# Mutating a nanobody against Holotrichia odorant binding protein OBP4

The target, OBP4: MTMFLYFLIVNIFLVETTQGAMTNAQIEATQRMIRRTCKSKMKITSDDELDGMLNGKWDNLSPATLCYLHCCVKMIKMVTGDGHVDYDSNVKQINNLPEPKRHPLTDSLNNCKDAGKSLTDKCEIAHEICKCFYFSNPGAYIIP

The starting nanobody, numbered sequentially rather than by an antibody scheme: EVQLVESGGGLVQAGGSLRLSCVASGIIDDSIALAWYRQPPGNERDWVATIYRSDTYYADSVKGRFTVSRDNAKNTLYLQMNSLEPEDTATYYCWDPERKIWGQGTLVTVSS

A model of the two together, with the target as the first chain:
Amino acid sequence: MTMFLYFLIVNIFLVETTQGAMTNAQIEATQRMIRRTCKSKMKITSDDELDGMLNGKWDNLSPATLCYLHCCVKMIKMVTGDGHVDYDSNVKQINNLPEPKRHPLTDSLNNCKDAGKSLTDKCEIAHEICKCFYFSNPGAYIIP
Amino acid sequence: EVQLVESGGGLVQAGGSLRLSCVASGIIDDSIALAWYRQPPGNERDWVATIYRSDTYYADSVKGRFTVSRDNAKNTLYLQMNSLEPEDTATYYCWDPERKIWGQGTLVTVSS
């Protein structure tokens, strides 16, 4: 009886560990859902500024785009209610990602935990957070 | 058509210094972000540093030891590497995120 229970416990643990990380397809589907939702909420009709940010263009963004970024980071659970970085929540979200993404995004989090700390406008804070994450590792940036 | 060419790699003892250069064949200016990555032997490329306008960003493993800078008049990105450790041994690449262009790399070997 005890050996059978030990075998079950080990198997349950291995299955839970295997099921803990999102796949790349799940990440991409989530990114598409977030972009669609936040574009709609901010009444954004063009992808030009959104795609521009993914190509390193972070200057002269419209107020709607800044609030789009706040919508994104809120949906990903990167921020507290006041719009600042939620370090513990970011650690939890990063641990749900595939292992190759975890170390790069943890480095970005550590570089960016205080981004926008002197600001109070949630949309402006989100701009500073996302810009910091992008430039801390452009190849690892995942905010849609 | 822009190309990036790295140089300045070589063999150096631990504790030593090297300065890497990345020359762009096209115009670069402050509106263009440029980054350094490195690929240790048998591993994937890791981010090292980024410069965008006056802002610089560094991986935790290199903070305080490496400095990224650029000279737009020479279309050149620099990486000053101090207090080198054997773990810094890698091929170093520059990267232009907007154009999605890598350089061909320069090898840095740090001997103990």

All structures and binding outcomes here were computed, not measured.

## Glutamate 98 to leucine

Predicted binding after mutating glutamate 98 to leucine was reduced. In the nanobody's CDR3, Glu98 had rested against target Lys57 and formed a salt bridge with it. Leucine lay against target Asn55 instead, which apparently did not compensate. The starting design remained the reference.

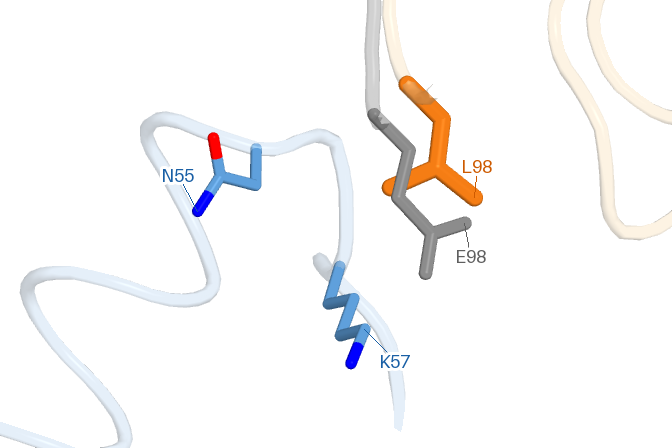
Glutamate 98 to leucine near Asn55 and Lys57, with the old side chain gray, the new one orange and target residues blue. Only one of the repeated predictions is pictured each time, with dashes for its possible hydrogen bonds; the text goes by what most predictions agree on, which may be fewer bonds.

## Tyrosine 57 to aspartate, glutamate 98 to histidine

Once tyrosine 57 became aspartate and glutamate 98 became histidine, the modelled interaction weakened sharply. No reliable pose emerged. The design gave up both the CDR2 ring covering target Cys132 and Phe135 and the charge paired with target Lys57, so neither mutation could be blamed alone.

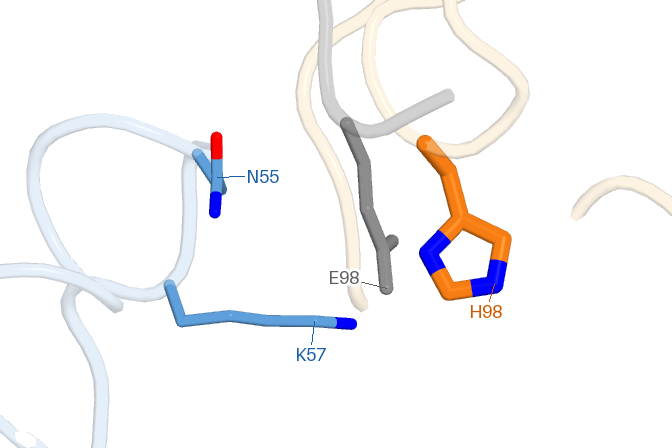
Glutamate 98 to histidine, overlaid on the reference pose near target Asn55 and Lys57.

## Tyrosine 57 to serine

For tyrosine 57 to serine, the predicted call was much weaker binding. The complex could not be placed with confidence. Serine is too small to cover target Cys132 and Phe135, suggesting that this nonpolar patch needed the ring.

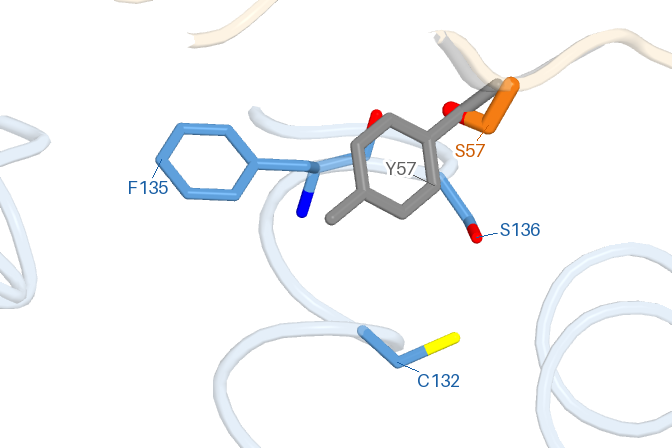
Tyrosine 57 to serine, overlaid on the reference pose near target Cys132, Phe135 and Ser136.

## Arginine 53 to serine

Changing arginine 53 to serine cost predicted affinity. This CDR2 arginine had formed a salt bridge with target Asp59, whereas serine made no lasting contact. New hydrogen bonds elsewhere, to target Lys57 and Trp58, apparently fell short of replacing it.

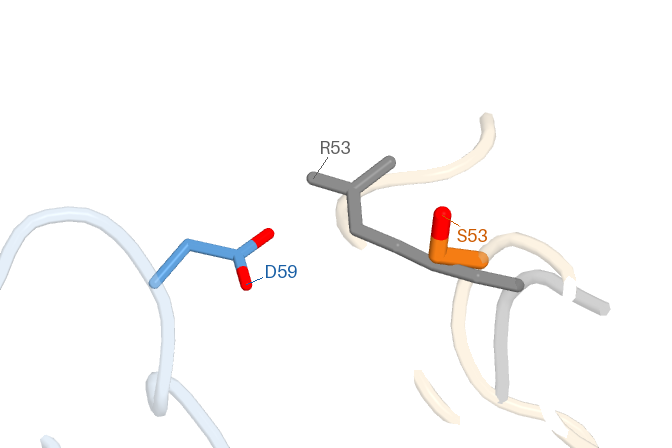
Arginine 53 to serine beside target Asp59.

## Arginine 53 to lysine

Computed binding after arginine 53 to lysine was essentially unchanged. Lysine kept the salt bridge to target Asp59, so a long, positive side chain seemed sufficient. The reference kept its arginine.

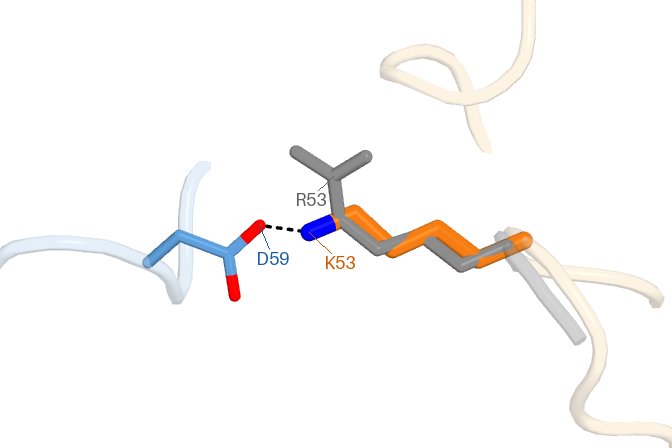
Arginine 53 to lysine beside target Asp59.

## Tyrosine 52 to serine

With tyrosine 52 mutated to serine, the modelled interaction weakened. The CDR2 tyrosine had touched target Phe135 and hydrogen bonded to Asp59. Serine kept only the Phe135 contact, probably lacking the reach for both.

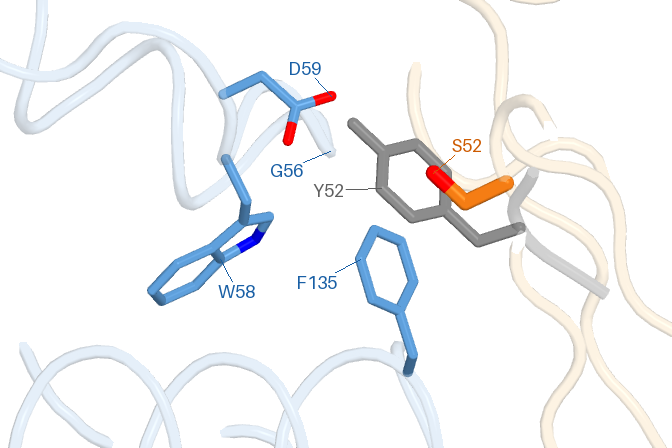
Tyrosine 52 to serine among target Gly56, Trp58, Asp59 and Phe135.

## Alanine 33 to lysine, glutamate 98 to glycine

Alanine 33 to lysine with glutamate 98 to glycine was predicted to reduce binding greatly. No dependable pose was found. Ala33, in CDR1, had sat against target Phe135, where a long, charged residue might fit badly. Glycine also removed the salt bridge to target Lys57, so either mutation could have been responsible.

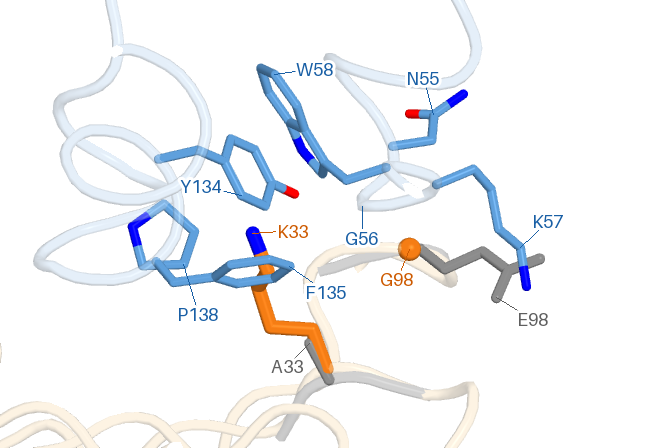
Alanine 33 to lysine and glutamate 98 to glycine, overlaid on the reference pose near target Lys57 and Phe135.

## Threonine 50 to serine, tyrosine 52 to glutamine

As a result of threonine 50 to serine and tyrosine 52 to glutamine, much predicted affinity was lost. The binding geometry became uncertain. Both CDR2 residues had touched target Phe135, with Thr50 also hydrogen bonding to its backbone. Removing a methyl group and a ring together may have left too little nonpolar surface there.

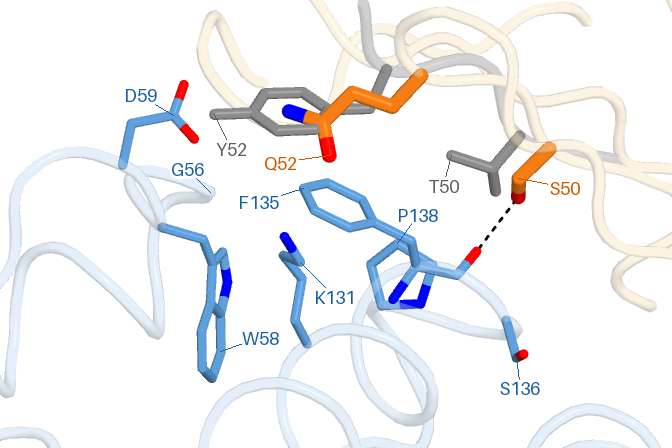
Threonine 50 to serine and tyrosine 52 to glutamine near target Asp59 and Phe135.

## Isoleucine 32 to threonine, proline 97 to tyrosine

Predicted binding after isoleucine 32 to threonine and proline 97 to tyrosine improved. In CDR3, proline had touched only target Pro138. Tyrosine spread across Tyr134, Phe135 and Pro138 and hydrogen bonded to the Phe135 backbone. The nanobody's framework Tyr37 also switched to that backbone from target Asn137 and Gly139.

Neither residue at CDR1 position 32 made a stable contact, so the new ring was the likelier cause, though it was not tested alone. This design became the reference.

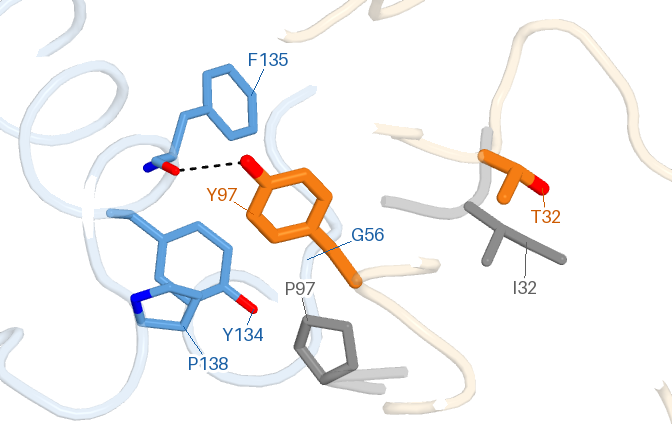
Isoleucine 32 to threonine and proline 97 to tyrosine, with target Tyr134, Phe135 and Pro138.

## Glutamate 98 to isoleucine

Once glutamate 98 was replaced by isoleucine, the computed interaction strengthened. The salt bridge disappeared, but isoleucine nestled against target Gly56 and Lys57. The nanobody's Lys100 moved its hydrogen bond to the backbone of target Asn55, and its Lys63 gained one to the backbone of target Asn111.

Charge was therefore dispensable at 98. Leucine's earlier result might reflect its different branching or the proline then beside it. Ile98 joined the reference.

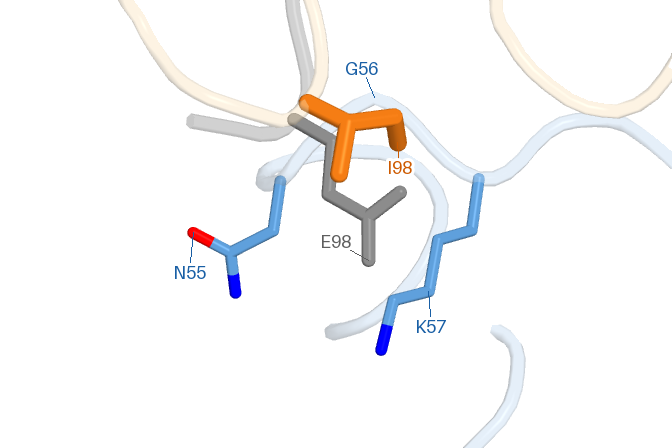
Glutamate 98 to isoleucine beside target Asn55, Gly56 and Lys57.

## Isoleucine 98 to tryptophan

The prediction for isoleucine 98 to tryptophan was far weaker binding. Tryptophan still touched target Lys57 but lost Gly56, and the backbone hydrogen bonds just gained by nanobody Lys63 and Lys100 vanished. The bulky ring probably could not sit as closely against this loop.

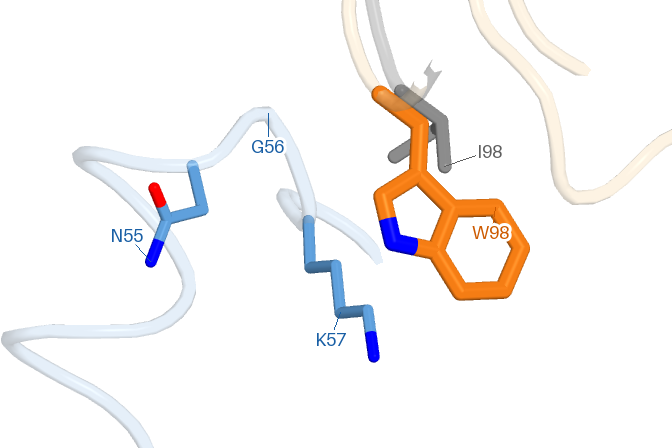
Isoleucine 98 to tryptophan beside target Asn55, Gly56 and Lys57.

## Tyrosine 52 to histidine

Mutating tyrosine 52 to histidine gained predicted affinity. Like tyrosine in the reference, histidine lay against target Trp58, Asp59 and Phe135 and hydrogen bonded to the Asp59 side chain. It lost the bond to that residue's backbone but added one to target Lys131, which also formed a new salt bridge with nanobody Asp55.

A compact ring able to donate and accept hydrogen bonds seemed to suit this mixed aromatic and charged site. His52 was carried into the reference.

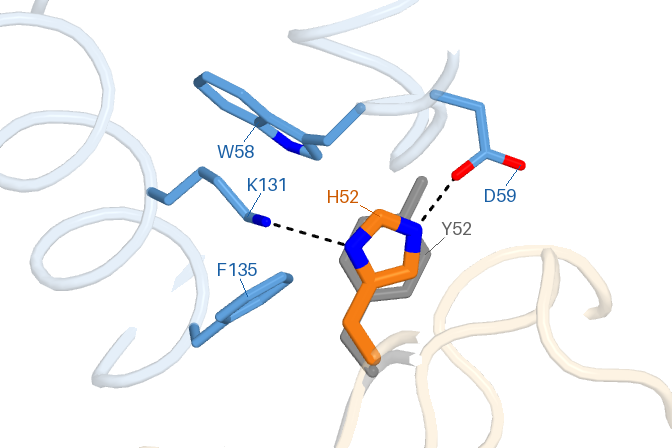
Tyrosine 52 to histidine among target Trp58, Asp59, Lys131 and Phe135.

## Isoleucine 98 to serine, lysine 100 to isoleucine

Modelled binding after isoleucine 98 to serine and lysine 100 to isoleucine was greatly reduced. No trustworthy pose remained. Serine offered little surface to target Gly56 and Lys57, and isoleucine's side chain could not replace lysine's hydrogen bond to target Asn55. The two CDR3 effects could not be separated.

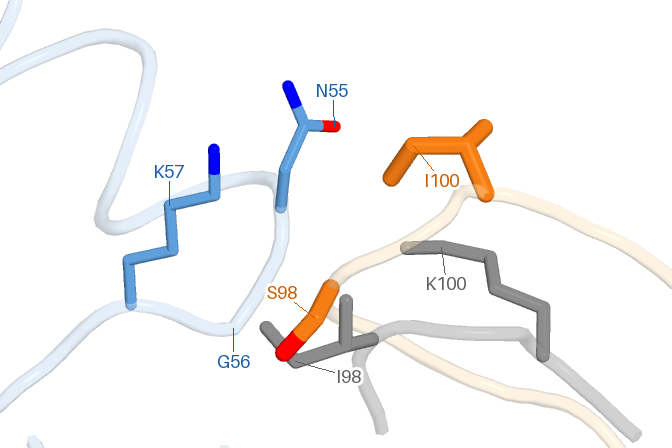
Isoleucine 98 to serine and lysine 100 to isoleucine near target Asn55, Gly56 and Lys57.

## Threonine 50 to isoleucine

Once threonine 50 became isoleucine, the predicted interaction weakened severely. The nanobody had no convincing placement. Threonine had fitted against target Phe135, and swapping its hydroxyl for a larger, nonpolar group may have crowded that spot, though no contacts were available to confirm this.

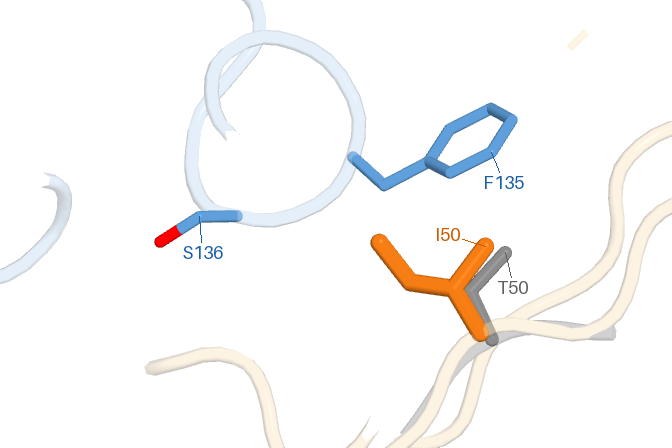
Threonine 50 to isoleucine, overlaid on the reference pose near target Phe135 and Ser136.

## Tyrosine 97 to lysine

For tyrosine 97 to lysine, the predicted call was a large drop in binding. Lysine still reached target Tyr134 and Pro138, hydrogen bonding to the latter's backbone, but lost Phe135. The pose shifted, and nanobody Tyr37 and Trp47 lost their bonds to the Phe135 backbone. This single mutation suggested that the ring helped hold the framework in place.

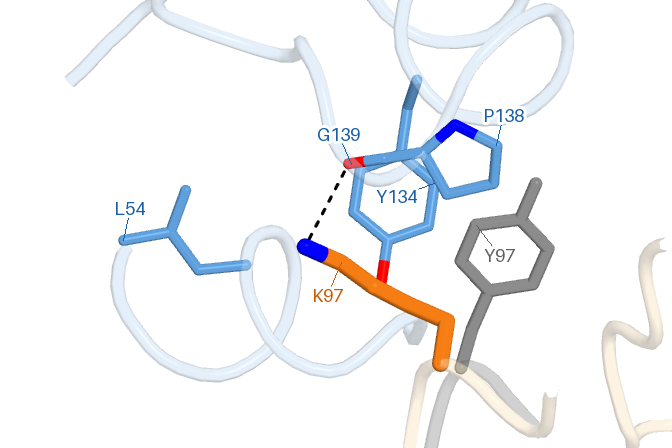
Tyrosine 97 to lysine near target Tyr134 and Pro138, with the old nanobody overlaid on the new pose.

## Tyrosine 97 to threonine, lysine 100 to arginine

Tyrosine 97 to threonine with lysine 100 to arginine cost a great deal of computed affinity. Threonine touched only target Pro138, while arginine hydrogen bonded to target Asn55 and the Leu54 backbone. The pose moved, and nanobody Tyr37 returned to target Asn137. Losing the ring was a plausible cause, although arginine's share was unknown.

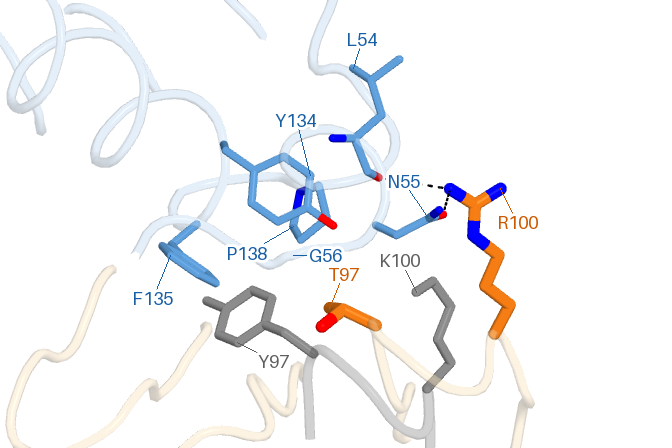
Tyrosine 97 to threonine and lysine 100 to arginine near target Leu54, Asn55, Phe135 and Pro138.

## Tyrosine 97 to isoleucine, lysine 100 to tyrosine

Predicted binding after tyrosine 97 to isoleucine and lysine 100 to tyrosine was much reduced. Isoleucine reached target Tyr134 and Pro138 but missed Phe135, and the pose shifted again. Tyr100 made no persistent contact, forfeiting the bond to target Asn55. Both losses may have contributed.

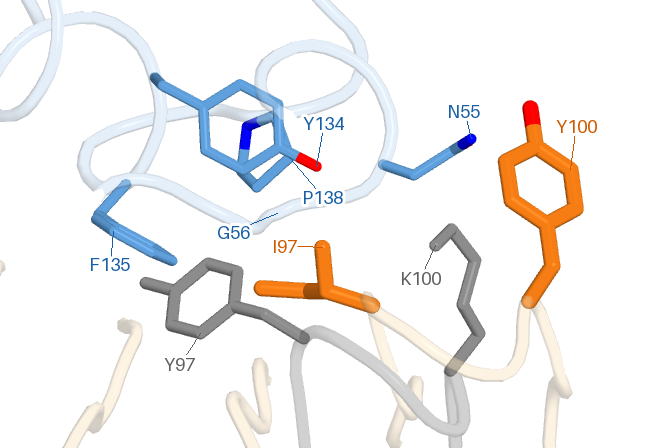
Tyrosine 97 to isoleucine and lysine 100 to tyrosine near target Asn55, Tyr134, Phe135 and Pro138.

## What the predictions favored

The best design carried Thr32, His52, Tyr97 and Ile98. It had a confidently modelled interface and was predicted to bind far better than the start.

Its sequence: EVQLVESGGGLVQAGGSLRLSCVASGIIDDSTALAWYRQPPGNERDWVATIHRSDTYYADSVKGRFTVSRDNAKNTLYLQMNSLEPEDTATYYCWDYIRKIWGQGTLVTVSS

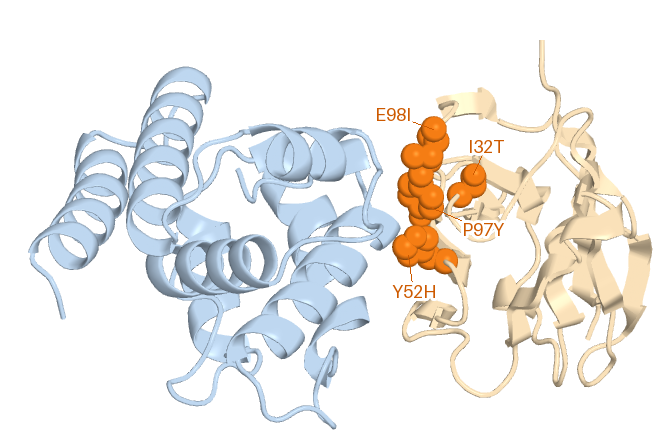
The final complex, with the target pale blue, the nanobody pale orange and the mutated side chains as orange spheres.

Target Phe135 was the center of the interface, surrounded by nanobody Ala33, Trp47, Thr50, His52, Tyr57 and Tyr97. The predictions favored tyrosine at 57, over target Cys132 and Phe135, and at 97, spanning target Tyr134, Phe135 and Pro138. At 52 they preferred histidine, linking target Asp59 and Lys131. Small residues seemed to suit 33 and 50, though 33 was only changed in a pair.

Against the target's Asn55 to Lys57 stretch, the models favored isoleucine at 98, with Lys100 retained as a hydrogen bond donor. Position 53 initially preferred a positive charge, although its salt bridge was absent from the final interface.

The changes to avoid, by these predictions, were removing the rings at 52, 57 or 97, enlarging Thr50, and placing tryptophan at 98.